The target is tubulin-specific chaperone A from Trichinella: MANRRRLFIQTNVVSRLIKDQRLYLQEFHSYQAQLQQLRHNNEDPDAILKMSKLVDESLMMVNDSAARLNNACKELCDQVKDLAALGDEEDVALSDRAKRILEEAQTVISSFVPPDPM

The starting design is a 70-residue minibinder: SKEEKLAKLEKEKAELEAKLAELKAKREEAKEASEGPNGIEAVDLQAKYGMQIYETKQQLGDVINKIALI

Backbone model:
Amino acid sequence: MANRRRLFIQTNVVSRLIKDQRLYLQEFHSYQAQLQQLRHNNEDPDAILKMSKLVDESLMMVNDSAARLNNACKELCDQVKDLAALGDEEDVALSDRAKRILEEAQTVISSFVPPDPM
Amino acid sequence: SKEEKLAKLEKEKAELEAKLAELKAKREEAKEASEGPNGIEAVDLQAKYGMQIYETKQQLGDVINKIALI
């Protein structure tokens, strides 16, 4: 009972961290695209520097969020393994949902897009 | 010299691009395995490659930015 509740809670924690990671990535990719455009148009160096700082700051948030998400995923994976060892048929749905969420997390983490070369 | 720095960075960029392609292939292989009898361990492996892909993309981004500053 405690293990099922813990797994359910941890699955929801990972789900929330996925949403956070998506938002941080969206912000980072938006600034990255703006910086690329400013450089491509050979814009004012001061504007390029300011945008570069926004890119750096948003990347720090992406990295911190990705680390939290990755750690939460490791814990959830361990909990799925622990619950599977008990073999209770009632737990299959909980484990399947957790596996889907773990796969979604991996997809979101790896959706990072490096800057386009000029 | 600028030419030496650029050549080194272009080589590093190519190496990271090759590593990224390899990691993506390994993750896809692990994803296919996650539907078999060892599904959770294949998901665990998939996540390992996903994190390595993420880190490699960050390194690639750093190199691309350094090239742009030359």

The site spans several target helices and a proline-rich tail, and the binder meets it mainly with its second helix. Early in that helix, binder Ile40 rests on target Cys77, Val80, Lys81 and Lys99. In the middle, binder Tyr54 and Gln58 hydrogen-bond to target Asn63 and lie against target Phe112. Farther along, binder Ile64 reaches Pro115 and Pro117 in the target's tail. All structures and effects described here are computed, not measured by experiment. Each variant changes the binder and is compared with its parent, the best design up to that point.

Given p.Ile40Gln, the variant is expected to fall far short of the parent in binding the target. Isoleucine offers a branched hydrocarbon to target Cys77, Val80 and the neighboring lysines, whereas with glutamine the binder cannot be placed reliably. A polar amide probably suits this patch poorly, and Ile40 stays.

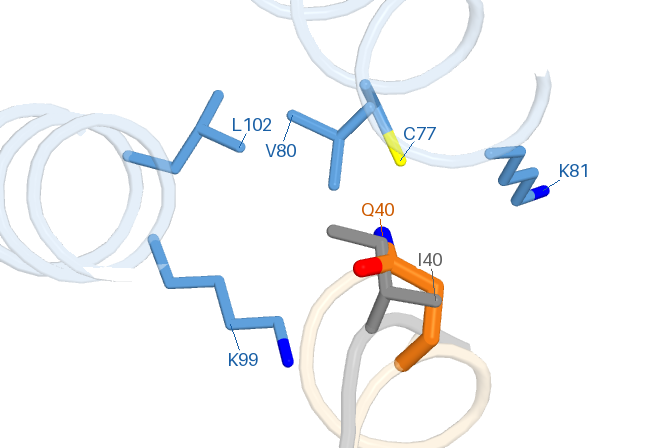
The p.Ile40Gln change is laid onto the parent's pose, with the old side chain gray, the new one orange, and target Cys77, Val80, Lys81 and Lys99 blue. Dashes in these pictures mark polar contacts in a single prediction; the text counts only contacts that most of the models share.

The variant carrying p.Gly61Trp and p.Ala68Leu is predicted to outperform the parent in binding. Late in the second helix, Gly61 only grazes target Pro114 and Pro115, and Ala68 has no consistent partner. Trp61 now covers target Phe28, Val55, Leu59 and Pro115, while Leu68 meets target Pro117 and Met118. The added nonpolar contact seems to outweigh the lost packing of binder Arg27 on target Gln106 and binder Tyr54 on target Val62, though neither change can be credited alone. Both pass into the new parent.

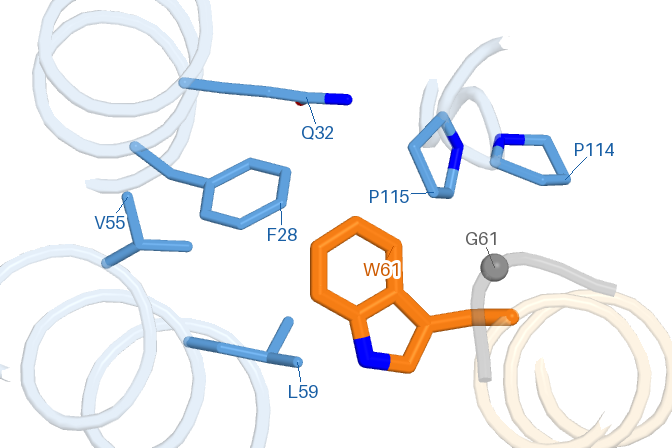
The p.Gly61Trp change is shown with target Phe28, Val55, Leu59 and Pro115.

Our model suggests that p.Leu60Asp together with p.Leu68Phe severely hinders recognition of the target. In the parent, binder Leu60 lies on target Pro114, and Leu68 on target Pro117 and Met118; the variant has no dependable binding arrangement. A charge beside a proline ring, a bulky aromatic against the tail, or both could be responsible. Neither change is kept.

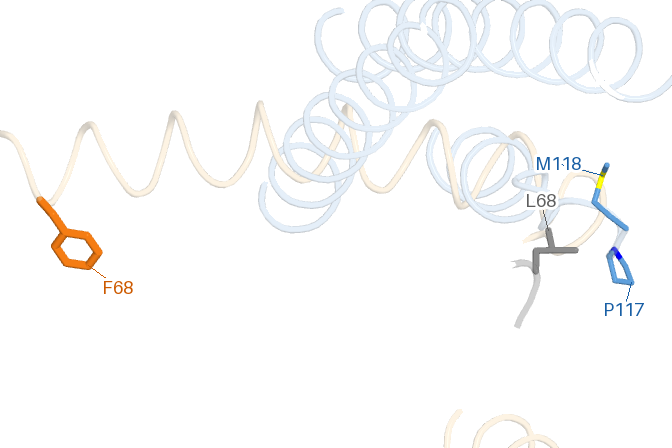
The p.Leu68Phe change is laid onto the parent's pose beside target Pro117 and Met118.

Predicted binding under p.Ile40Glu is greatly impaired. The parent's isoleucine sits against target Cys77, Val80 and Lys81, and with glutamate no convincing complex emerges. Nearby target lysines might seem to invite an acid, but glutamate fares as glutamine does, suggesting that this position needs nonpolar packing. The parent stands.

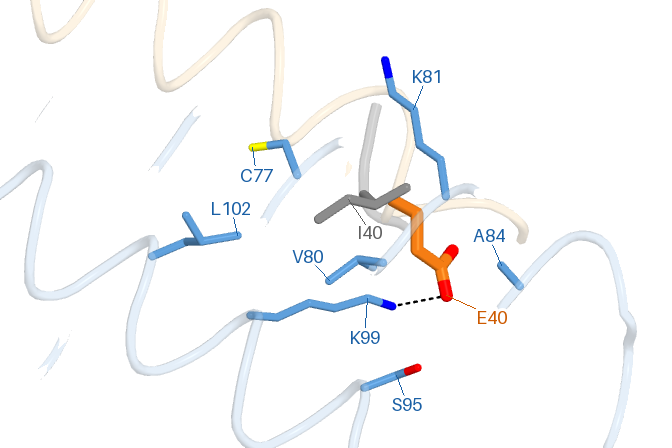
The p.Ile40Glu change is shown among target Cys77, Val80, Lys81 and Lys99.

Given p.Trp61Leu, the variant is expected to surpass the parent in binding. Leucine keeps the contacts with target Leu59 and Pro115 and gives up those with Phe28 and Val55. The contacts alone do not explain the gain, though leucine may fit between target helix and tail more easily than the large indole. This variant becomes the parent.

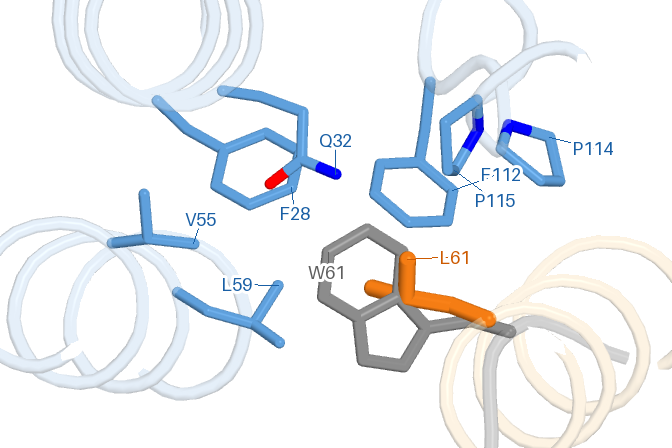
The p.Trp61Leu change is shown with target Phe28, Val55, Leu59 and Pro115.

In modelled binding, the p.Gln46Arg variant underperforms the parent by a wide margin. Gln46, in the binder's second helix, only brushes target Gln106, yet with arginine the binder's placement becomes uncertain. So slight a contact does not account for the loss, and the change is set aside.

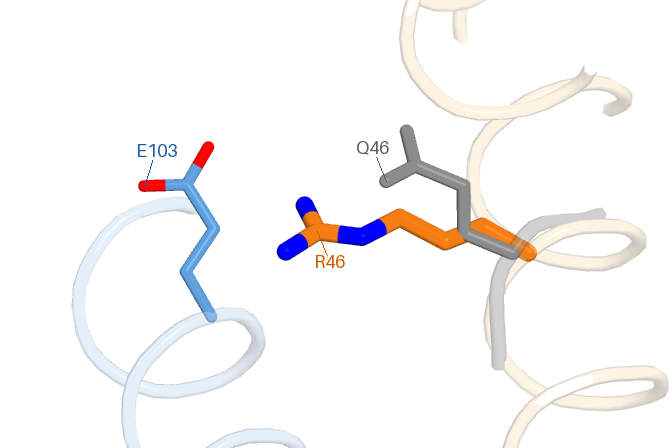
The p.Gln46Arg change is laid onto the parent's pose near target Glu103.

Our model suggests that p.Asn38Gly strongly hinders recognition of the target. Asn38 lies in the loop before the binder's second helix, just within reach of target Lys99, and the glycine variant gives no trustworthy complex. Glycine's flexibility may loosen the loop leading to binder Ile40. Asn38 remains.

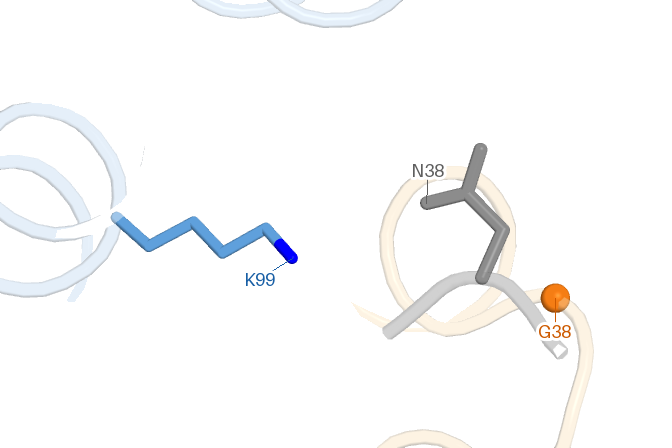
The p.Asn38Gly change is laid onto the parent's pose near target Lys99.

Computed binding under p.Tyr54Met and p.Gln58Tyr is impaired. Both original residues hydrogen-bond to target Asn63 and touch Phe112, with Tyr54 also covering target Ala66 and Ile109. The variant docks differently: Met54 lies on target Leu59, Met60 and Asn63, while Tyr58 takes over much of the old tyrosine's surface and bonds to the backbone of target Ile109. Both new residues bond to Asn63 through their backbones, apparently an incomplete substitute for the original arrangement. The parent is retained.

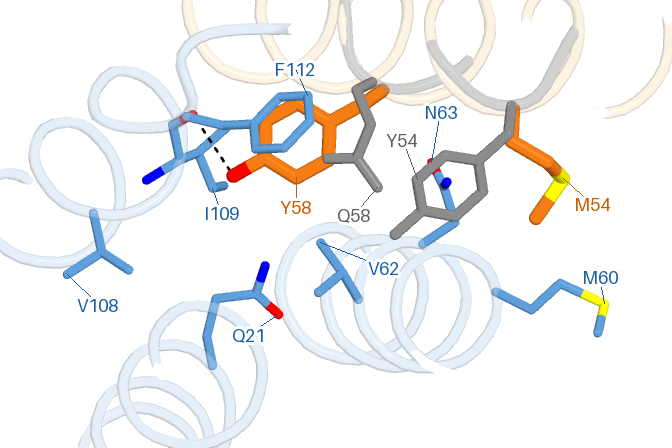
The p.Tyr54Met and p.Gln58Tyr changes are shown with the old binder laid onto the new pose, near target Met60, Val62, Asn63, Ile109 and Phe112.

Given p.Gln58Ile, the variant is expected to bind far less well than the parent. Isoleucine could in principle lie against target Phe112, but its side chain cannot reproduce glutamine's hydrogen bond to target Asn63. That may be why no reliable pose is found. Gln58 stays.

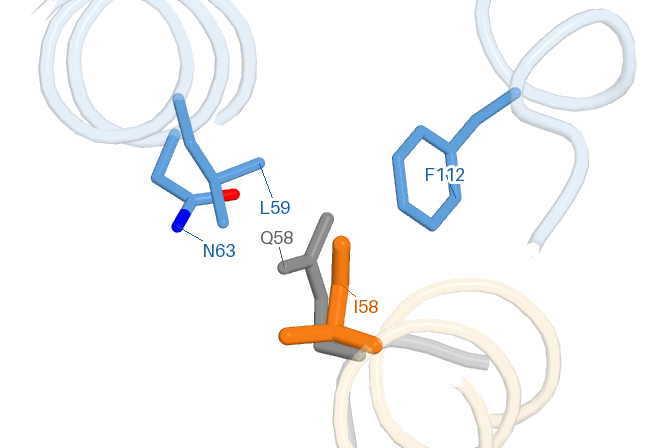
The p.Gln58Ile change is laid onto the parent's pose beside target Leu59, Asn63 and Phe112.

The p.Leu68Thr variant is predicted to underperform the parent greatly in binding. In this parent, Leu68 only skims target Arg39. With threonine the binder shifts, position 68 lightly meets target Arg5 and Ile9, and binder Lys57 loses its hydrogen bond to the backbone of target Ser110. Threonine is less hydrophobic and less suited to helices, which may unsettle this end of the binder. The change is dropped.

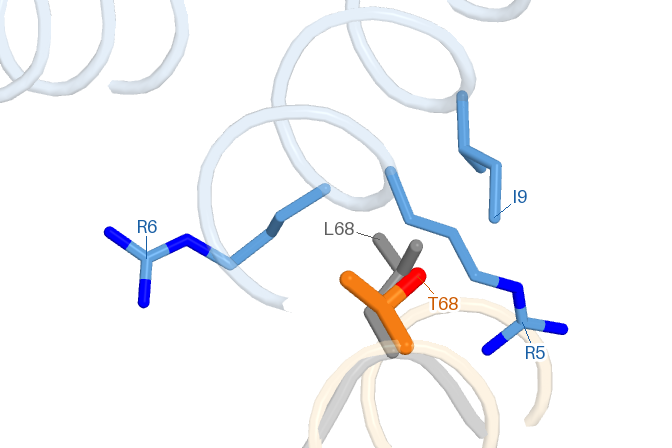
The p.Leu68Thr change is shown with the old binder laid onto the new pose, near target Arg5, Arg6 and Ile9.

Our model suggests that p.Gln58Trp sharply hinders recognition of the target. Glutamine fits against target Asn63 and Phe112, whereas tryptophan leaves the complex poorly defined. Its rigid rings probably cannot mimic the slim amide's bonding geometry, and the parent is unchanged.

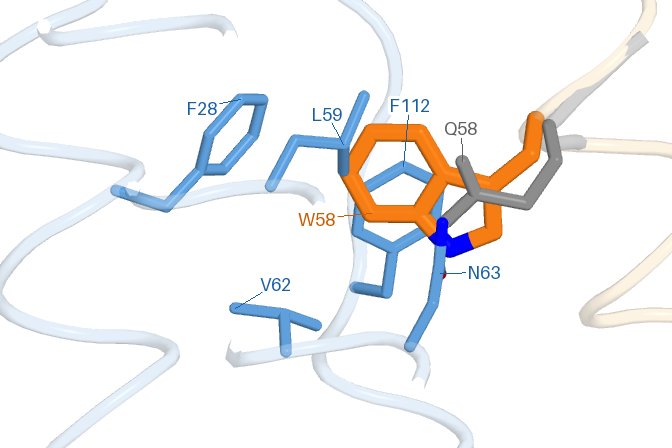
The p.Gln58Trp change is laid onto the parent's pose among target Leu59, Val62, Asn63 and Phe112.

Expected binding under p.Tyr54Ile is heavily impaired. Tyrosine both bonds to target Asn63 and spreads over target Ala66, Ile109 and Phe112; with isoleucine, no credible docking results. The shorter side chain lacks both ring and hydroxyl, so hydrophobicity alone appears insufficient. Tyr54 is kept.

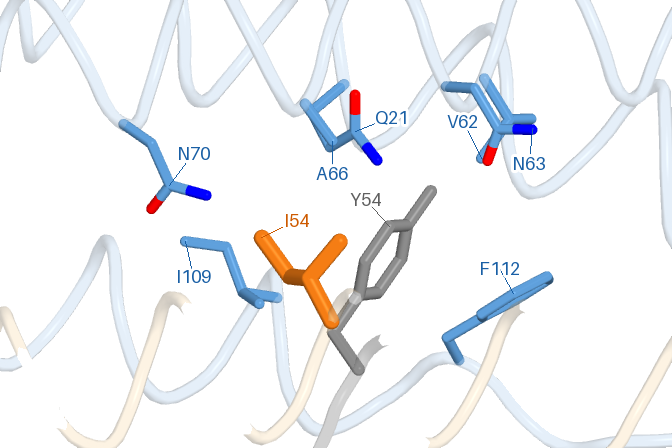
The p.Tyr54Ile change is shown with target Asn63, Ala66, Ile109 and Phe112.

Given p.Leu68Tyr, the variant is expected to fall far below the parent in binding. Leucine's faint contact with target Arg39 does little to explain why the tyrosine variant has no settled pose. The earlier variant containing Phe68 is consistent with a dislike of aromatic rings here, although it carries a second change. Leu68 remains.

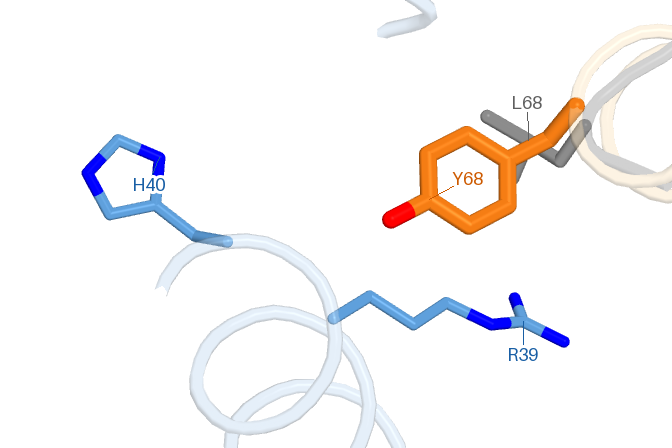
The p.Leu68Tyr change is laid onto the parent's pose near target Arg39 and His40.

The p.Ile64Tyr variant outperforms the parent in predicted binding. Ile64 makes only glancing contact with target Pro114 and Pro115 in this parent, while tyrosine lies along Pro114, Pro115, Asp116 and Pro117. Aromatic faces associate well with proline rings, which plausibly explains the gain. This variant is the new parent.

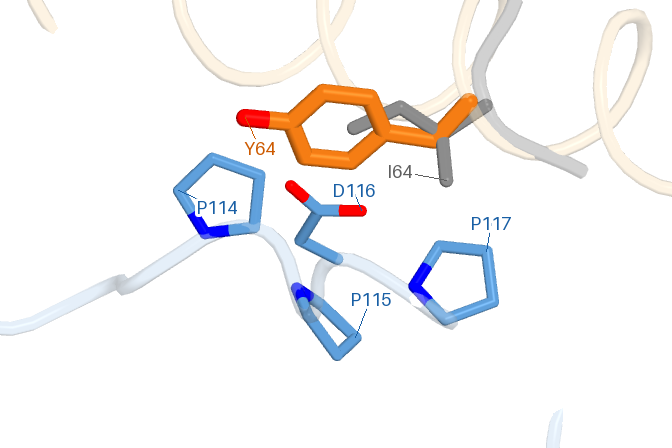
The p.Ile64Tyr change is shown with target Pro114, Pro115, Asp116 and Pro117.

Our model suggests that p.Gln46Arg combined with p.Leu61Tyr enhances recognition of the target. Arg46 trades a marginal contact with target Gln106 for a salt bridge to target Glu103. Tyr61 keeps leucine's contacts with target Leu59 and Pro115, adds Phe28 and Pro114, and hydrogen-bonds to Gln32. Elsewhere, the backbone of binder Asn38 gains a bond to target Lys99, and binder Ala47 loses contact with target Gln106. Arg46 alone fares badly in an earlier parent, so its effect may depend on Tyr61 or Tyr64, and the credit cannot be divided. Both changes are carried forward.

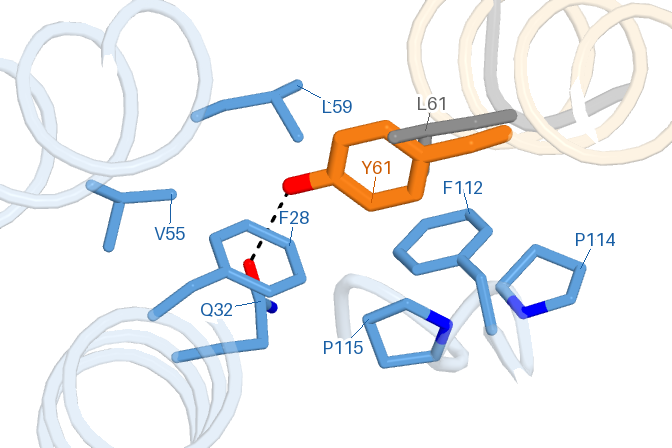
The p.Leu61Tyr change is shown with target Phe28, Gln32, Leu59, Pro114 and Pro115.

Modelled binding under p.Gln58His and p.Leu68Asn is severely impaired. Histidine preserves the bond to target Asn63 and the contact with Phe112, and also reaches Leu59. Asn68 keeps target Pro117 but loses Met118, and binder Arg27 loses its bond to target Ser110. Poorer nonpolar cover of the tail may contribute, but these modest differences do not fully explain the drop or show which change causes it. Neither is adopted.

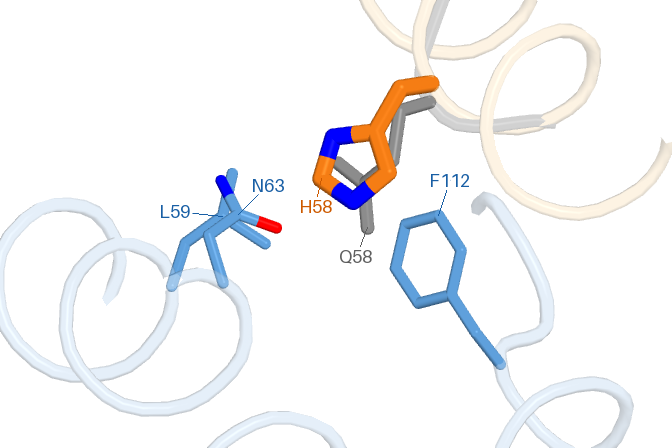
The p.Gln58His change is shown with target Leu59, Asn63 and Phe112.

The best design overall carries p.Gln46Arg, p.Gly61Tyr, p.Ile64Tyr and p.Ala68Leu, has a confidently modelled interface, and ranks far above the start in predicted binding: SKEEKLAKLEKEKAELEAKLAELKAKREEAKEASEGPNGIEAVDLRAKYGMQIYETKQQLYDVYNKILLI

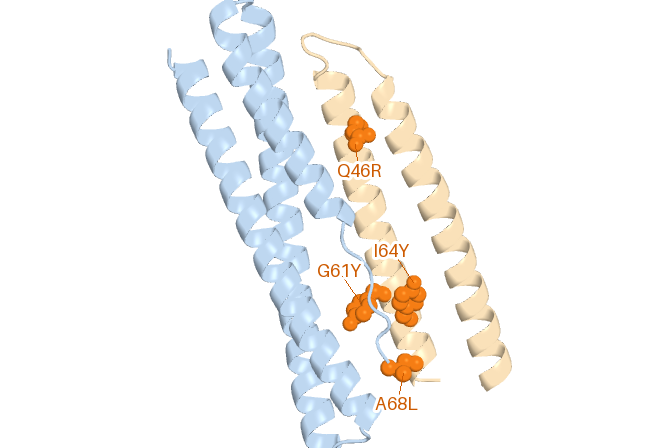
The final complex is shown with the target pale blue, the binder pale orange, and the side chains that differ from the start as orange spheres.

For this target, the predictions favor a helix supported at both ends and in the middle. At one end they favor nonpolar Ile40 against target Cys77 and Val80, with binder Glu41 and Asp44 pairing with target Lys81. In the middle, they favor Tyr54 and Gln58, which combine hydrogen bonds to target Asn63 with packing on Phe112, while binder Lys57 bonds to the target backbone at Ser110 and Phe112. Toward the target's tail, they favor leucine or tyrosine at binder position 61, tyrosine at 64 and leucine at 68. Binder Arg46, paired with target Glu103, is supported only alongside Tyr61 and Tyr64. The predictions disfavor polar or acidic side chains at binder position 40, glycine at 38, and every tested variant that replaces Tyr54, Gln58 or Leu68, including the one that also puts aspartate at 60.